How does a binder grip a surface that is both greasy and charged? This site on the Activator of Hsp90 ATPase homologue 1/2-like C-terminal domain-containing protein, from Alphaproteobacteria, mixes aromatic rings and leucines with arginine and glutamates. The former favor burial, while the latter need water or a polar partner.

Target sequence: MLKPIDLIFERDIRASLATVWACLTDPKLIAQWFFAVDFKPLVGHRFRISGEAVPGWRGWTEVEVLEIVAPTHMAWSFDCADKAPAGRVVFSLQQHVGFVRLVLTHNGQVPATTLRLLGAGWEEYTGNLRTLAETL

The starting binder, a 120-residue nanobody: QLQLVESGGGLVQPGGSLRLSCEASGFTFSSYTMAWYRQAPGKQRELVAFIDKDSYAAYADSVKGRFTISRDNAKNTVYLQMNSLRPEDTAIYYCAKFRFMGGRDDDNYWGKGTPVTVSS

Backbone model:
């Protein structure tokens, strides 16, 4: 039975907009907060995240880069479960005085256990992104 | 420093029960998904169960209905209650900070493990 995904994560990052954008679009930096993947900042580019299968995750996720508006916006399709449509992940950056605000949203439908994994995963990885960006 | 210290393993007869404990330090325990893994002699380490920050739990098929994972955030401790133990449950049991979509060799910080032997 599929559950709606309606996840939102927000991080205030004490780094330049250029630094945070590089963390989102440079595969060497992506590997430090997320995973080593064949990322390219090109609309239509596809890559796979692979790992050990666990309850609620088949062991891979197929990603397509859907939108890029440098240096503030990127969207992915996110296909992480069989018999569920691909979800949509959006990274948005907003410049503020003294920090950049990252907002990550993930919308879609997945099984209940998969939803729990996605929530825990994005919370950890957006925290890692903040830590990385603030130390560069 | 992140530390995970397992305890509670031992020798038990088939059909018996054990309760494993894992005390965590060096990170904000209440914010993370925790897991138990096990590794039998000659086999790869496998996930047994995980429990997220809101106590939602999931289990490997081989242990569903027999094992219960739980957590006590006030004590920074995750537990594994193992009932109806079988010889195939014999393994070293490891506590871990769970990382979704990570590979086996990724940043799961592991304890040293606590051995469980189920035999007559």
């Amino acid at each position: 039975m599929l559950k709606p995904i309606d996840l939102i994560f927000e991080r205030d990052i004490r780094a330049s907009l250029a630094t945070v954008w590089a963390c989102l679009t440079d595969p060497k930096l992506i590997a430090q907060w997320f995973f080593a993947v064949d990322f390219k900042p090109l609309v239509g580019h596809r890559f796979r995240i692979s790992g050990e299968a666990v309850p609620g995750w088949r062991g891979w996720t197929e990603v397509e880069v859907l939108e890029i508006v440098a240096p503030t916006h990127m969207a992915w399709s996110f296909d992480c479960a069989d018999k569920a449509p691909a979800g949509r992940v959006v990274f948005s950056l907003q410049q503020h005085v003294g920090f950049v605000r990252l907002v990550l949203t993930h919308n879609g439908q997945v099984p209940a256990t998969t939803l729990r994994l996605l929530g825990a995963g994005w919370e950890e990885y957006t925290g890692n992104l903040r830590t990385l960006a603030e130390t560069l | 420093q992140l530390q995970l210290v397992e305890s509670g393993g031992g020798l038990v007869q088939p059909g018996g029960s054990l309760r494993l404990s894992c005390e965590a330090s060096g990170f904000t325990f209440s914010s993370y998904t925790m897991a138990w893994y096990r590794q039998a002699p000659g086999k790869q380490r496998e996930l047994v169960a995980f429990i997220d920050k809101d106590s939602y739990a999931a289990y490997a098929d081989s242990v569903k209905g027999r094992f219960t994972i739980s957590r006590d955030n006030a004590k920074n401790t995750v537990y594994l209650q193992m009932n109806s133990l079988r010889p195939e449950d014999t393994a070293i049991y490891y506590c871990a900070k769970f990382r979704f979509m990570g590979g086996r060799d990724d940043d799961n910080y592991w304890g040293k493990g606590t051995p469980v032997t189920v035999s007559s």

Numbering runs sequentially along each chain, without an antibody scheme. Every complex here is a computed model, and every outcome is a prediction drawn from it, with nothing measured.

Initially, the binder's CDR2 loop meets target Thr113 and Arg116, while CDR3 reaches the hydrophobic patch around target Trp57. Each variant edits the working design, the best so far, and its edits are discarded unless they improve on it.

## Variant 1: Tyr56Trp

Tryptophan replaces the binder's Tyr56, a CDR2 residue that hydrogen-bonds to target Thr113 and rests against both it and Arg116. The variant is predicted to bind far worse. No reliable placement emerges, so contacts cannot explain the loss, though the larger ring may fit poorly.

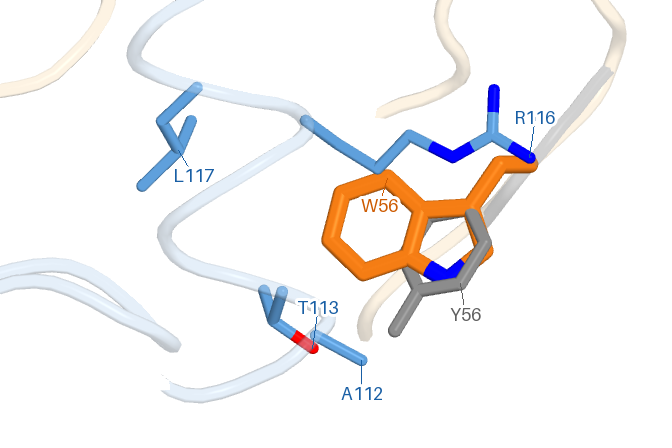
Tyr56Trp laid onto the earlier pose, with the old side chain gray, the new one orange, and target residues including Thr113 and Arg116 blue. The close-ups each come from a single predicted structure, whose polar contacts are dashed; some don't hold up in repeat predictions, and the text doesn't count them.

## Variant 2: Arg99Lys + Phe100Leu

Two CDR3 residues change. Arg99 hydrogen-bonds to the target's Phe34 backbone and touches Tyr125; Phe100 contacts target Trp57, Leu117, Leu118 and Gly121, with a backbone hydrogen bond to Tyr125. The modelled interaction gets weaker. Lys99 only grazes Tyr125, Leu100 keeps just Trp57, and binder Met101 loses some packing. Either edit could be loosening the loop.

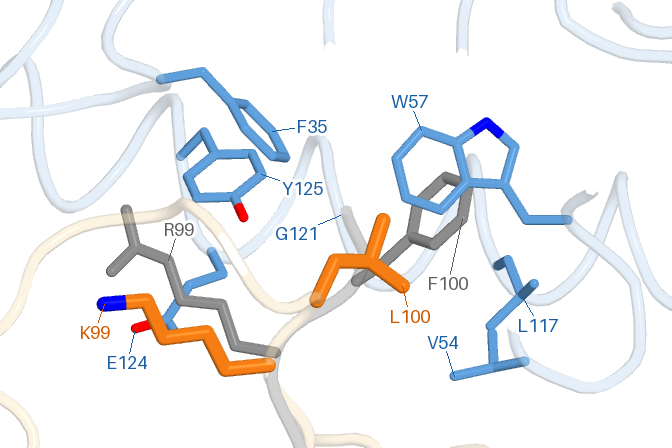
Arg99Lys + Phe100Leu, with target Phe35, Trp57, Leu117 and Tyr125.

## Variant 3: Tyr56Glu

Glutamate takes the place of Tyr56 beside target Thr113 and Arg116. The predicted loss is large. Glu56 still lies against Arg116 but forms no salt bridge, and both it and binder Phe50 lose Thr113. A complementary charge apparently cannot substitute for the fit of tyrosine.

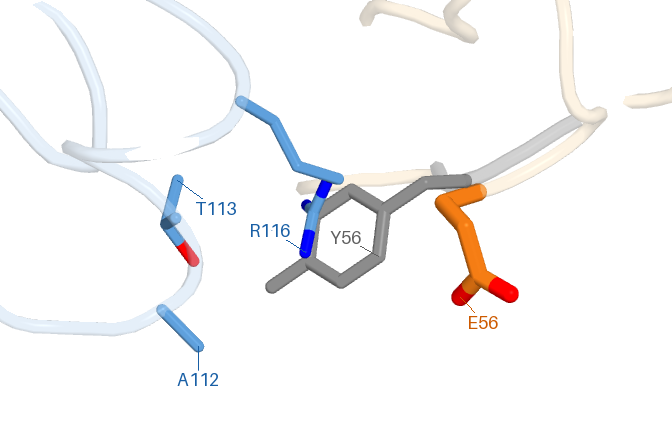
Tyr56Glu, with target Ala112, Thr113 and Arg116.

## Variant 4: Phe100Ile

The binder's Phe100, lying among target Trp57, Leu117, Leu118 and Gly121, becomes isoleucine. This variant is predicted to bind better and becomes the working design.

Ile100 sits along the target helix at Leu117, Ala120 and Gly121, keeping its backbone bond to Tyr125. Binder Tyr32, Leu47 and Lys53 gain polar links to target Asn128, Glu52 and Glu123, respectively. Some contacts go, including binder Asp54's salt bridge to Arg116. The smaller side chain may let the surrounding interface settle more favorably.

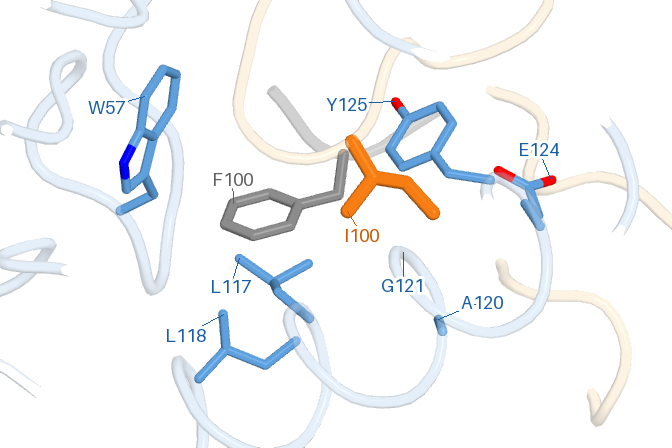
Phe100Ile, with target Trp57, Leu117, Ala120 and Gly121.

## Variant 5: Phe98Thr

In CDR3, Phe98 leans on target Val54. Changing it to threonine makes the modelled interaction much weaker. Thr98 loses Val54 and merely brushes target Glu124, suggesting that a short polar side chain cannot supply the hydrophobic cover needed here.

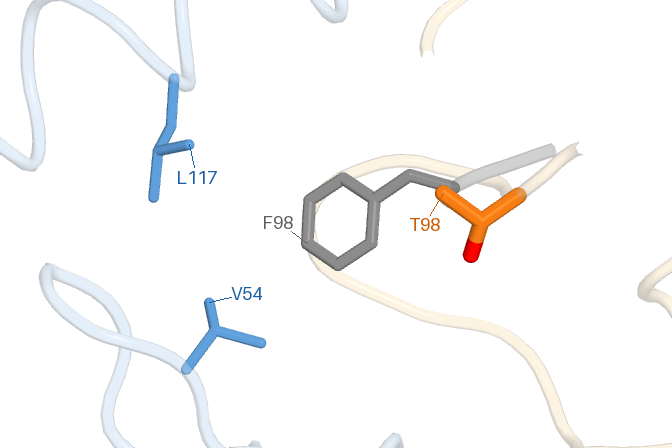
Phe98Thr, with target Val54 and Leu117.

## Variant 6: Gly103His

Histidine replaces CDR3's Gly103, whose backbone hydrogen-bonds to that of target Ser50. Predicted binding is essentially unchanged, so glycine stays. His103 skims target Phe35, Ser50 and Gly51, while the backbone bond and binder Tyr32's bond to Asn128 disappear. The contacts do not explain why these losses are tolerated.

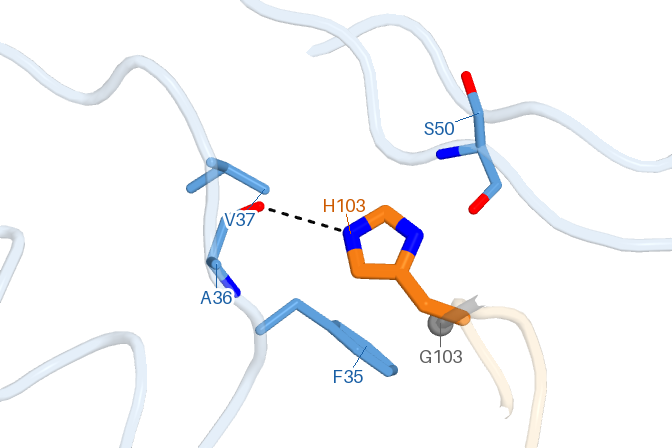
Gly103His, with target Phe35, Ala36, Val37 and Ser50.

## Variant 7: Gly103Pro

The same glycine, bonded to target Ser50, now becomes proline. The result is a predicted gain, and the edit joins the working design. Pro103 gives up the hydrogen bond and sets its ring against target Phe35. That nonpolar contact, perhaps helped by a stiffer loop, seems to outweigh the lost bond.

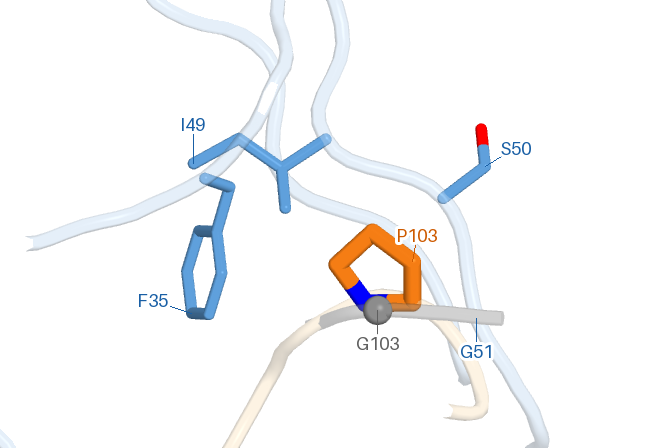
Gly103Pro, with target Phe35, Ile49 and Ser50.

## Variant 8: Met101Gly

CDR3's Met101 now nestles among target Trp57, Cys80, Leu117 and Leu118. With glycine there, the binder is predicted to bind far worse. Gly101 makes only glancing contacts, the binder shifts, and its Lys53 loses the salt bridge to target Glu123. Methionine probably anchors the loop in this hydrophobic pocket.

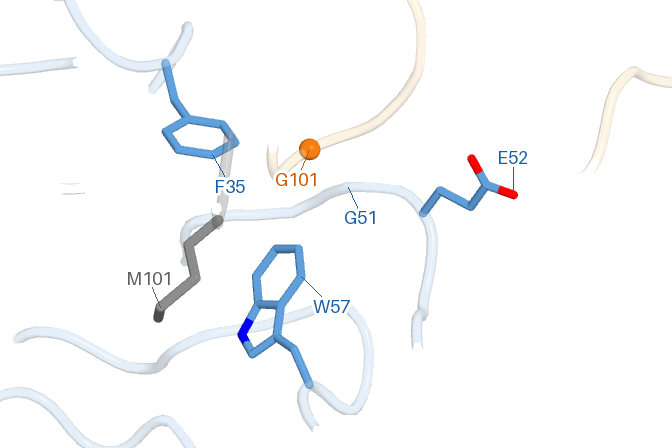
Met101Gly, with the old binder laid onto the new pose near target Phe35, Glu52 and Trp57.

## Variant 9: Ile100Leu + Arg104Ser

Leucine replaces Ile100, which contacts target Leu117, Ala120 and Gly121, and serine replaces Arg104, which grazes target Gly51 and Glu52. Together they bring a large predicted loss. Leu100 loses Leu117 but keeps its other partners, while Ser104 has no lasting contact. Altered branching or the missing arginine could be responsible.

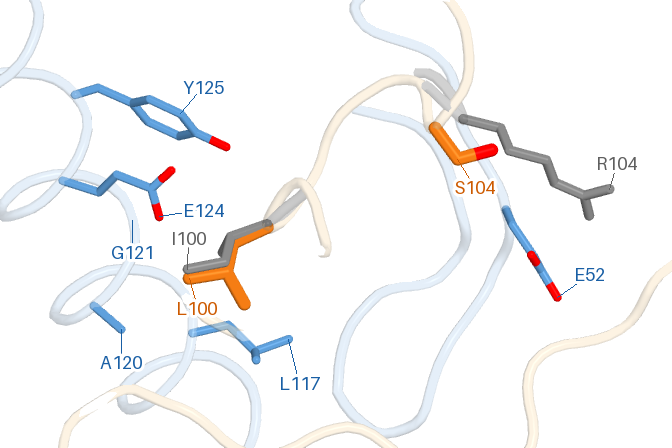
Ile100Leu + Arg104Ser, with target Glu52, Leu117, Ala120 and Gly121.

## Variant 10: Met101Ile

Isoleucine is substituted for Met101 in the target pocket lined by Trp57, Cys80, Leu117 and Leu118. The modelled interaction weakens sharply. The binder moves, leaving Ile101 against target Glu52 instead. Hydrophobicity alone appears insufficient: the pocket may need methionine's long, flexible, unbranched chain.

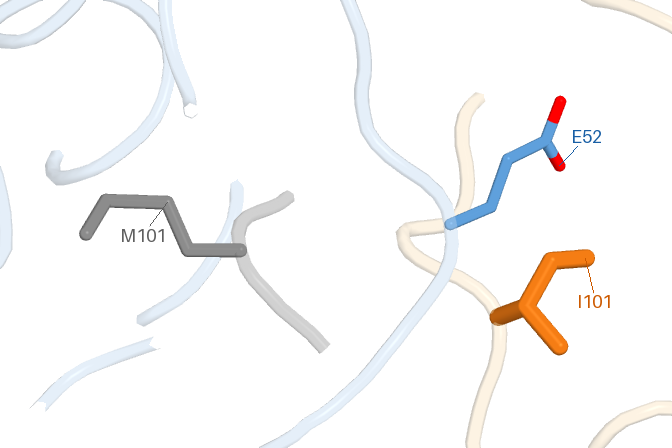
Met101Ile, with the old binder laid onto the new pose near target Glu52.

## Variant 11: Phe50Leu

CDR2's Phe50 spans target Pro55 and Leu117. The leucine variant is predicted to bind worse. Leu50 holds neither partner, probably because it lacks the reach and broad face of the ring.

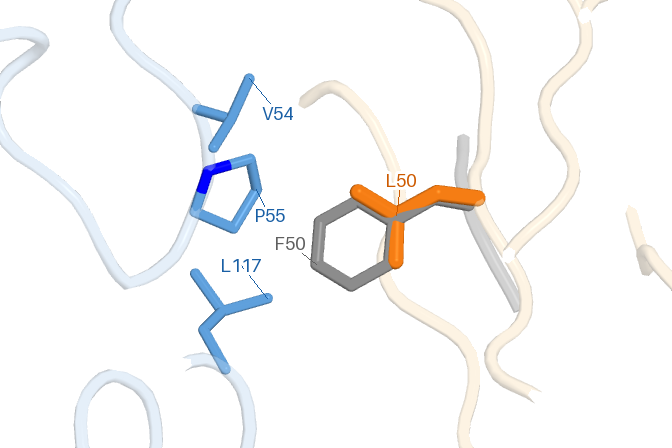
Phe50Leu, with target Val54, Pro55 and Leu117.

## Variant 12: Gly102Leu

Gly102 in CDR3 lightly touches target Phe35, Trp57 and the stretch from Ile49 to Glu52. Introducing leucine causes a large predicted loss. The binder is displaced, and Leu102 finds no stable partner. The space seems too tight for so large a side chain.

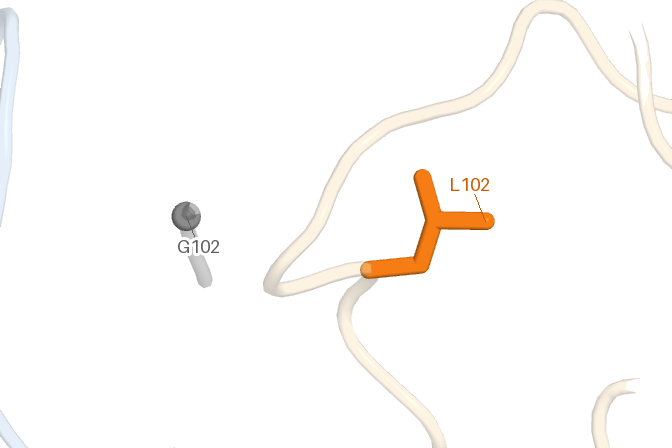
Gly102Leu, with the old binder laid onto the new pose and no target residue near enough to draw.

## Variant 13: Tyr56Phe + Ile100Phe

Tyr56, resting on target Arg116, loses its hydroxyl, while Ile100, against target Leu117, Ala120 and Gly121, reverts to phenylalanine. The modelled interaction gets much weaker. Phe56 touches Thr113 and Arg116, and Phe100 reaches Val54, Trp57, Leu117 and Leu118. Meanwhile, binder Met101 loses Cys80 and Leu117. Phe100 may compete with its neighbor for the pocket, although the missing hydroxyl could also matter.

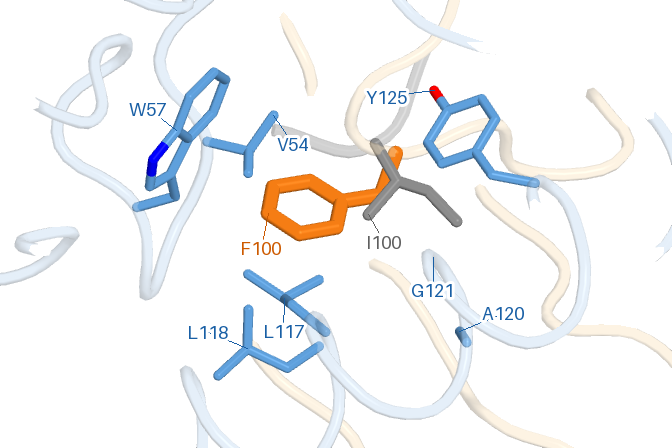
Ile100Phe, with target Val54, Trp57, Leu117 and Leu118.

## Variant 14: Ser31Arg + Gly102Ala

Arginine replaces CDR1's Ser31, which has no regular target partner, and alanine replaces Gly102, which skims target Phe35, Trp57 and Ile49 through Glu52. The modelled interaction gets stronger, and both edits enter the working design.

Arg31 hydrogen-bonds to the target's Glu124 backbone, and Ala102 presses against Phe35. Binder Thr33 gains hydrogen bonds to Glu124, and binder Arg104 pairs its backbone with that of target Ser50. A methyl group apparently fits where leucine does not, but either edit could account for the gain.

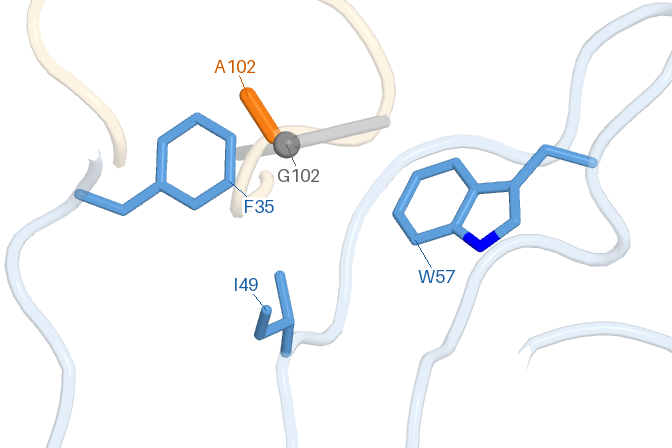
Gly102Ala, with target Phe35, Ile49 and Trp57.

## Variant 15: Asp52Gly

The binder's Asp52, in CDR2, forms a salt bridge with target Arg116. With glycine instead, the variant is predicted to bind far worse. Gly52 makes no persistent contact, and CDR1 loses hydrogen bonds to target Glu124 and Asn128. The charge pair may help align the binder along the whole helix.

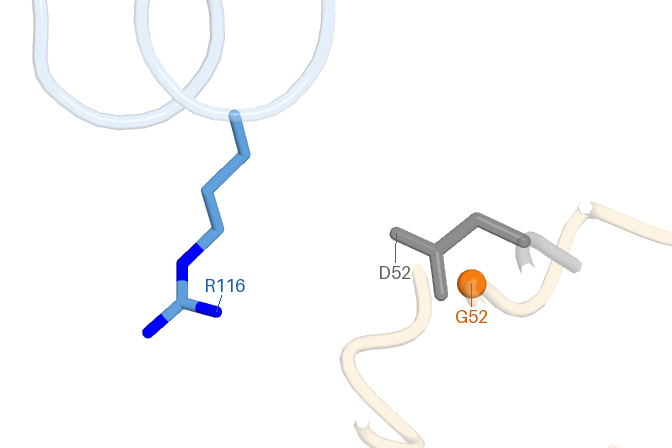
Asp52Gly, with target Arg116.

## Variant 16: Arg99Gly

This edit removes the side chain of Arg99, which hydrogen-bonds to the target's Phe34 backbone. A large predicted loss follows. Gly99 only brushes target Glu124, the binder repositions, and its Arg31 and Tyr32 lose their hydrogen bonds. Both the missing tether and glycine's flexibility could unsettle CDR3.

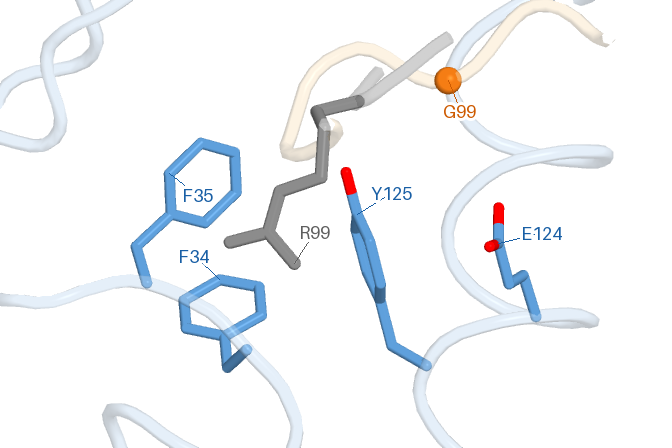
Arg99Gly, with target Phe34, Phe35, Glu124 and Tyr125.

## Variant 17: Arg31Lys + Arg99Tyr

Arg31 and Arg99, bonded to the target backbone at Glu124 and Phe34 respectively, become lysine and tyrosine. The pair is predicted to bind worse. Lys31 forms a salt bridge with target Glu123 but approaches the target's positively charged Arg11, while Tyr99 rests on Glu124 and Tyr125. Both arginine bonds vanish, as do hydrogen bonds from binder Tyr32 and Thr33. The new contacts apparently fail to compensate, though neither edit can be singled out.

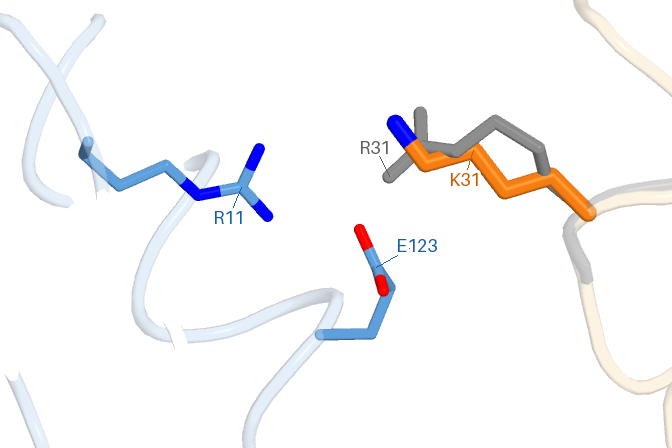
Arg31Lys, with the old binder laid onto the new pose near target Arg11 and Glu123.

## Variant 18: Met101Tyr

Tyrosine replaces Met101 amid target Trp57, Cys80, Leu117 and Leu118. The modelled interaction becomes far weaker. The binder shifts, and Tyr101 lies against target Phe34, Phe35 and Tyr125. Like glycine and isoleucine, tyrosine leaves the pocket, supporting the idea that methionine's shape matters.

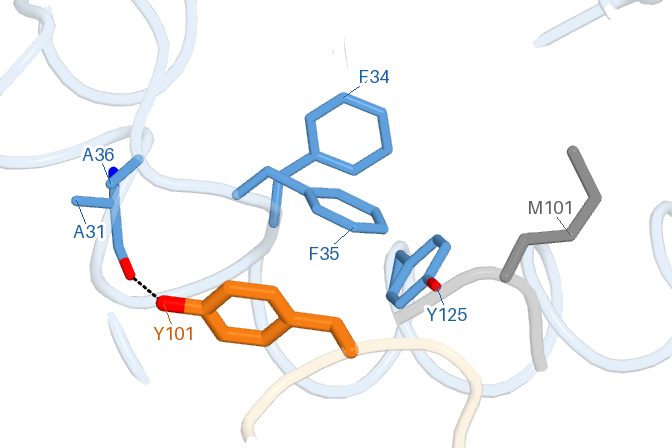
Met101Tyr, with the old binder laid onto the new pose near target Phe34, Phe35 and Tyr125.

## What this target wants

The best design overall carries Ser31Arg + Phe100Ile + Gly102Ala + Gly103Pro. It is predicted to bind far better than the starting nanobody, and its interface is modelled with confidence.

Final sequence: QLQLVESGGGLVQPGGSLRLSCEASGFTFSRYTMAWYRQAPGKQRELVAFIDKDSYAAYADSVKGRFTISRDNAKNTVYLQMNSLRPEDTAIYYCAKFRIMAPRDDDNYWGKGTPVTVSS

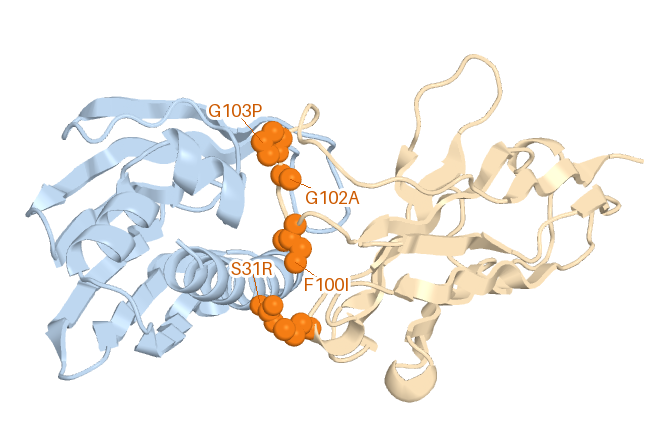
The final complex, with the target pale blue, the binder pale orange, and side chains that differ from the start as orange spheres.

The predictions favor a closely fitted hydrophobic CDR3. Binder Met101 fills the pocket around target Trp57, with Ile100 alongside on the helix, and compact Ala102 and Pro103 meet target Phe35. Aromatic rings at binder positions 50 and 98 cover target Pro55, Leu117 and Val54.

Around that core, the models favor well-placed polar groups: binder Asp52 and Tyr56 at target Arg116, and binder Arg99 reaching the target's Phe34 backbone. The favored pose also joins binder Lys53 to target Glu123, and CDR1 to target Glu124 and Asn128, although the value of Arg31 is never separated from that of Ala102.

The predictions argue against replacing the binder's Met101, crowding it with phenylalanine at 100 or leucine at 102, shrinking the rings at 50 and 98, putting tryptophan or glutamate at 56, or stripping the side chains from 52 and 99. At this site, matching shape and reach appears to matter as much as matching chemistry.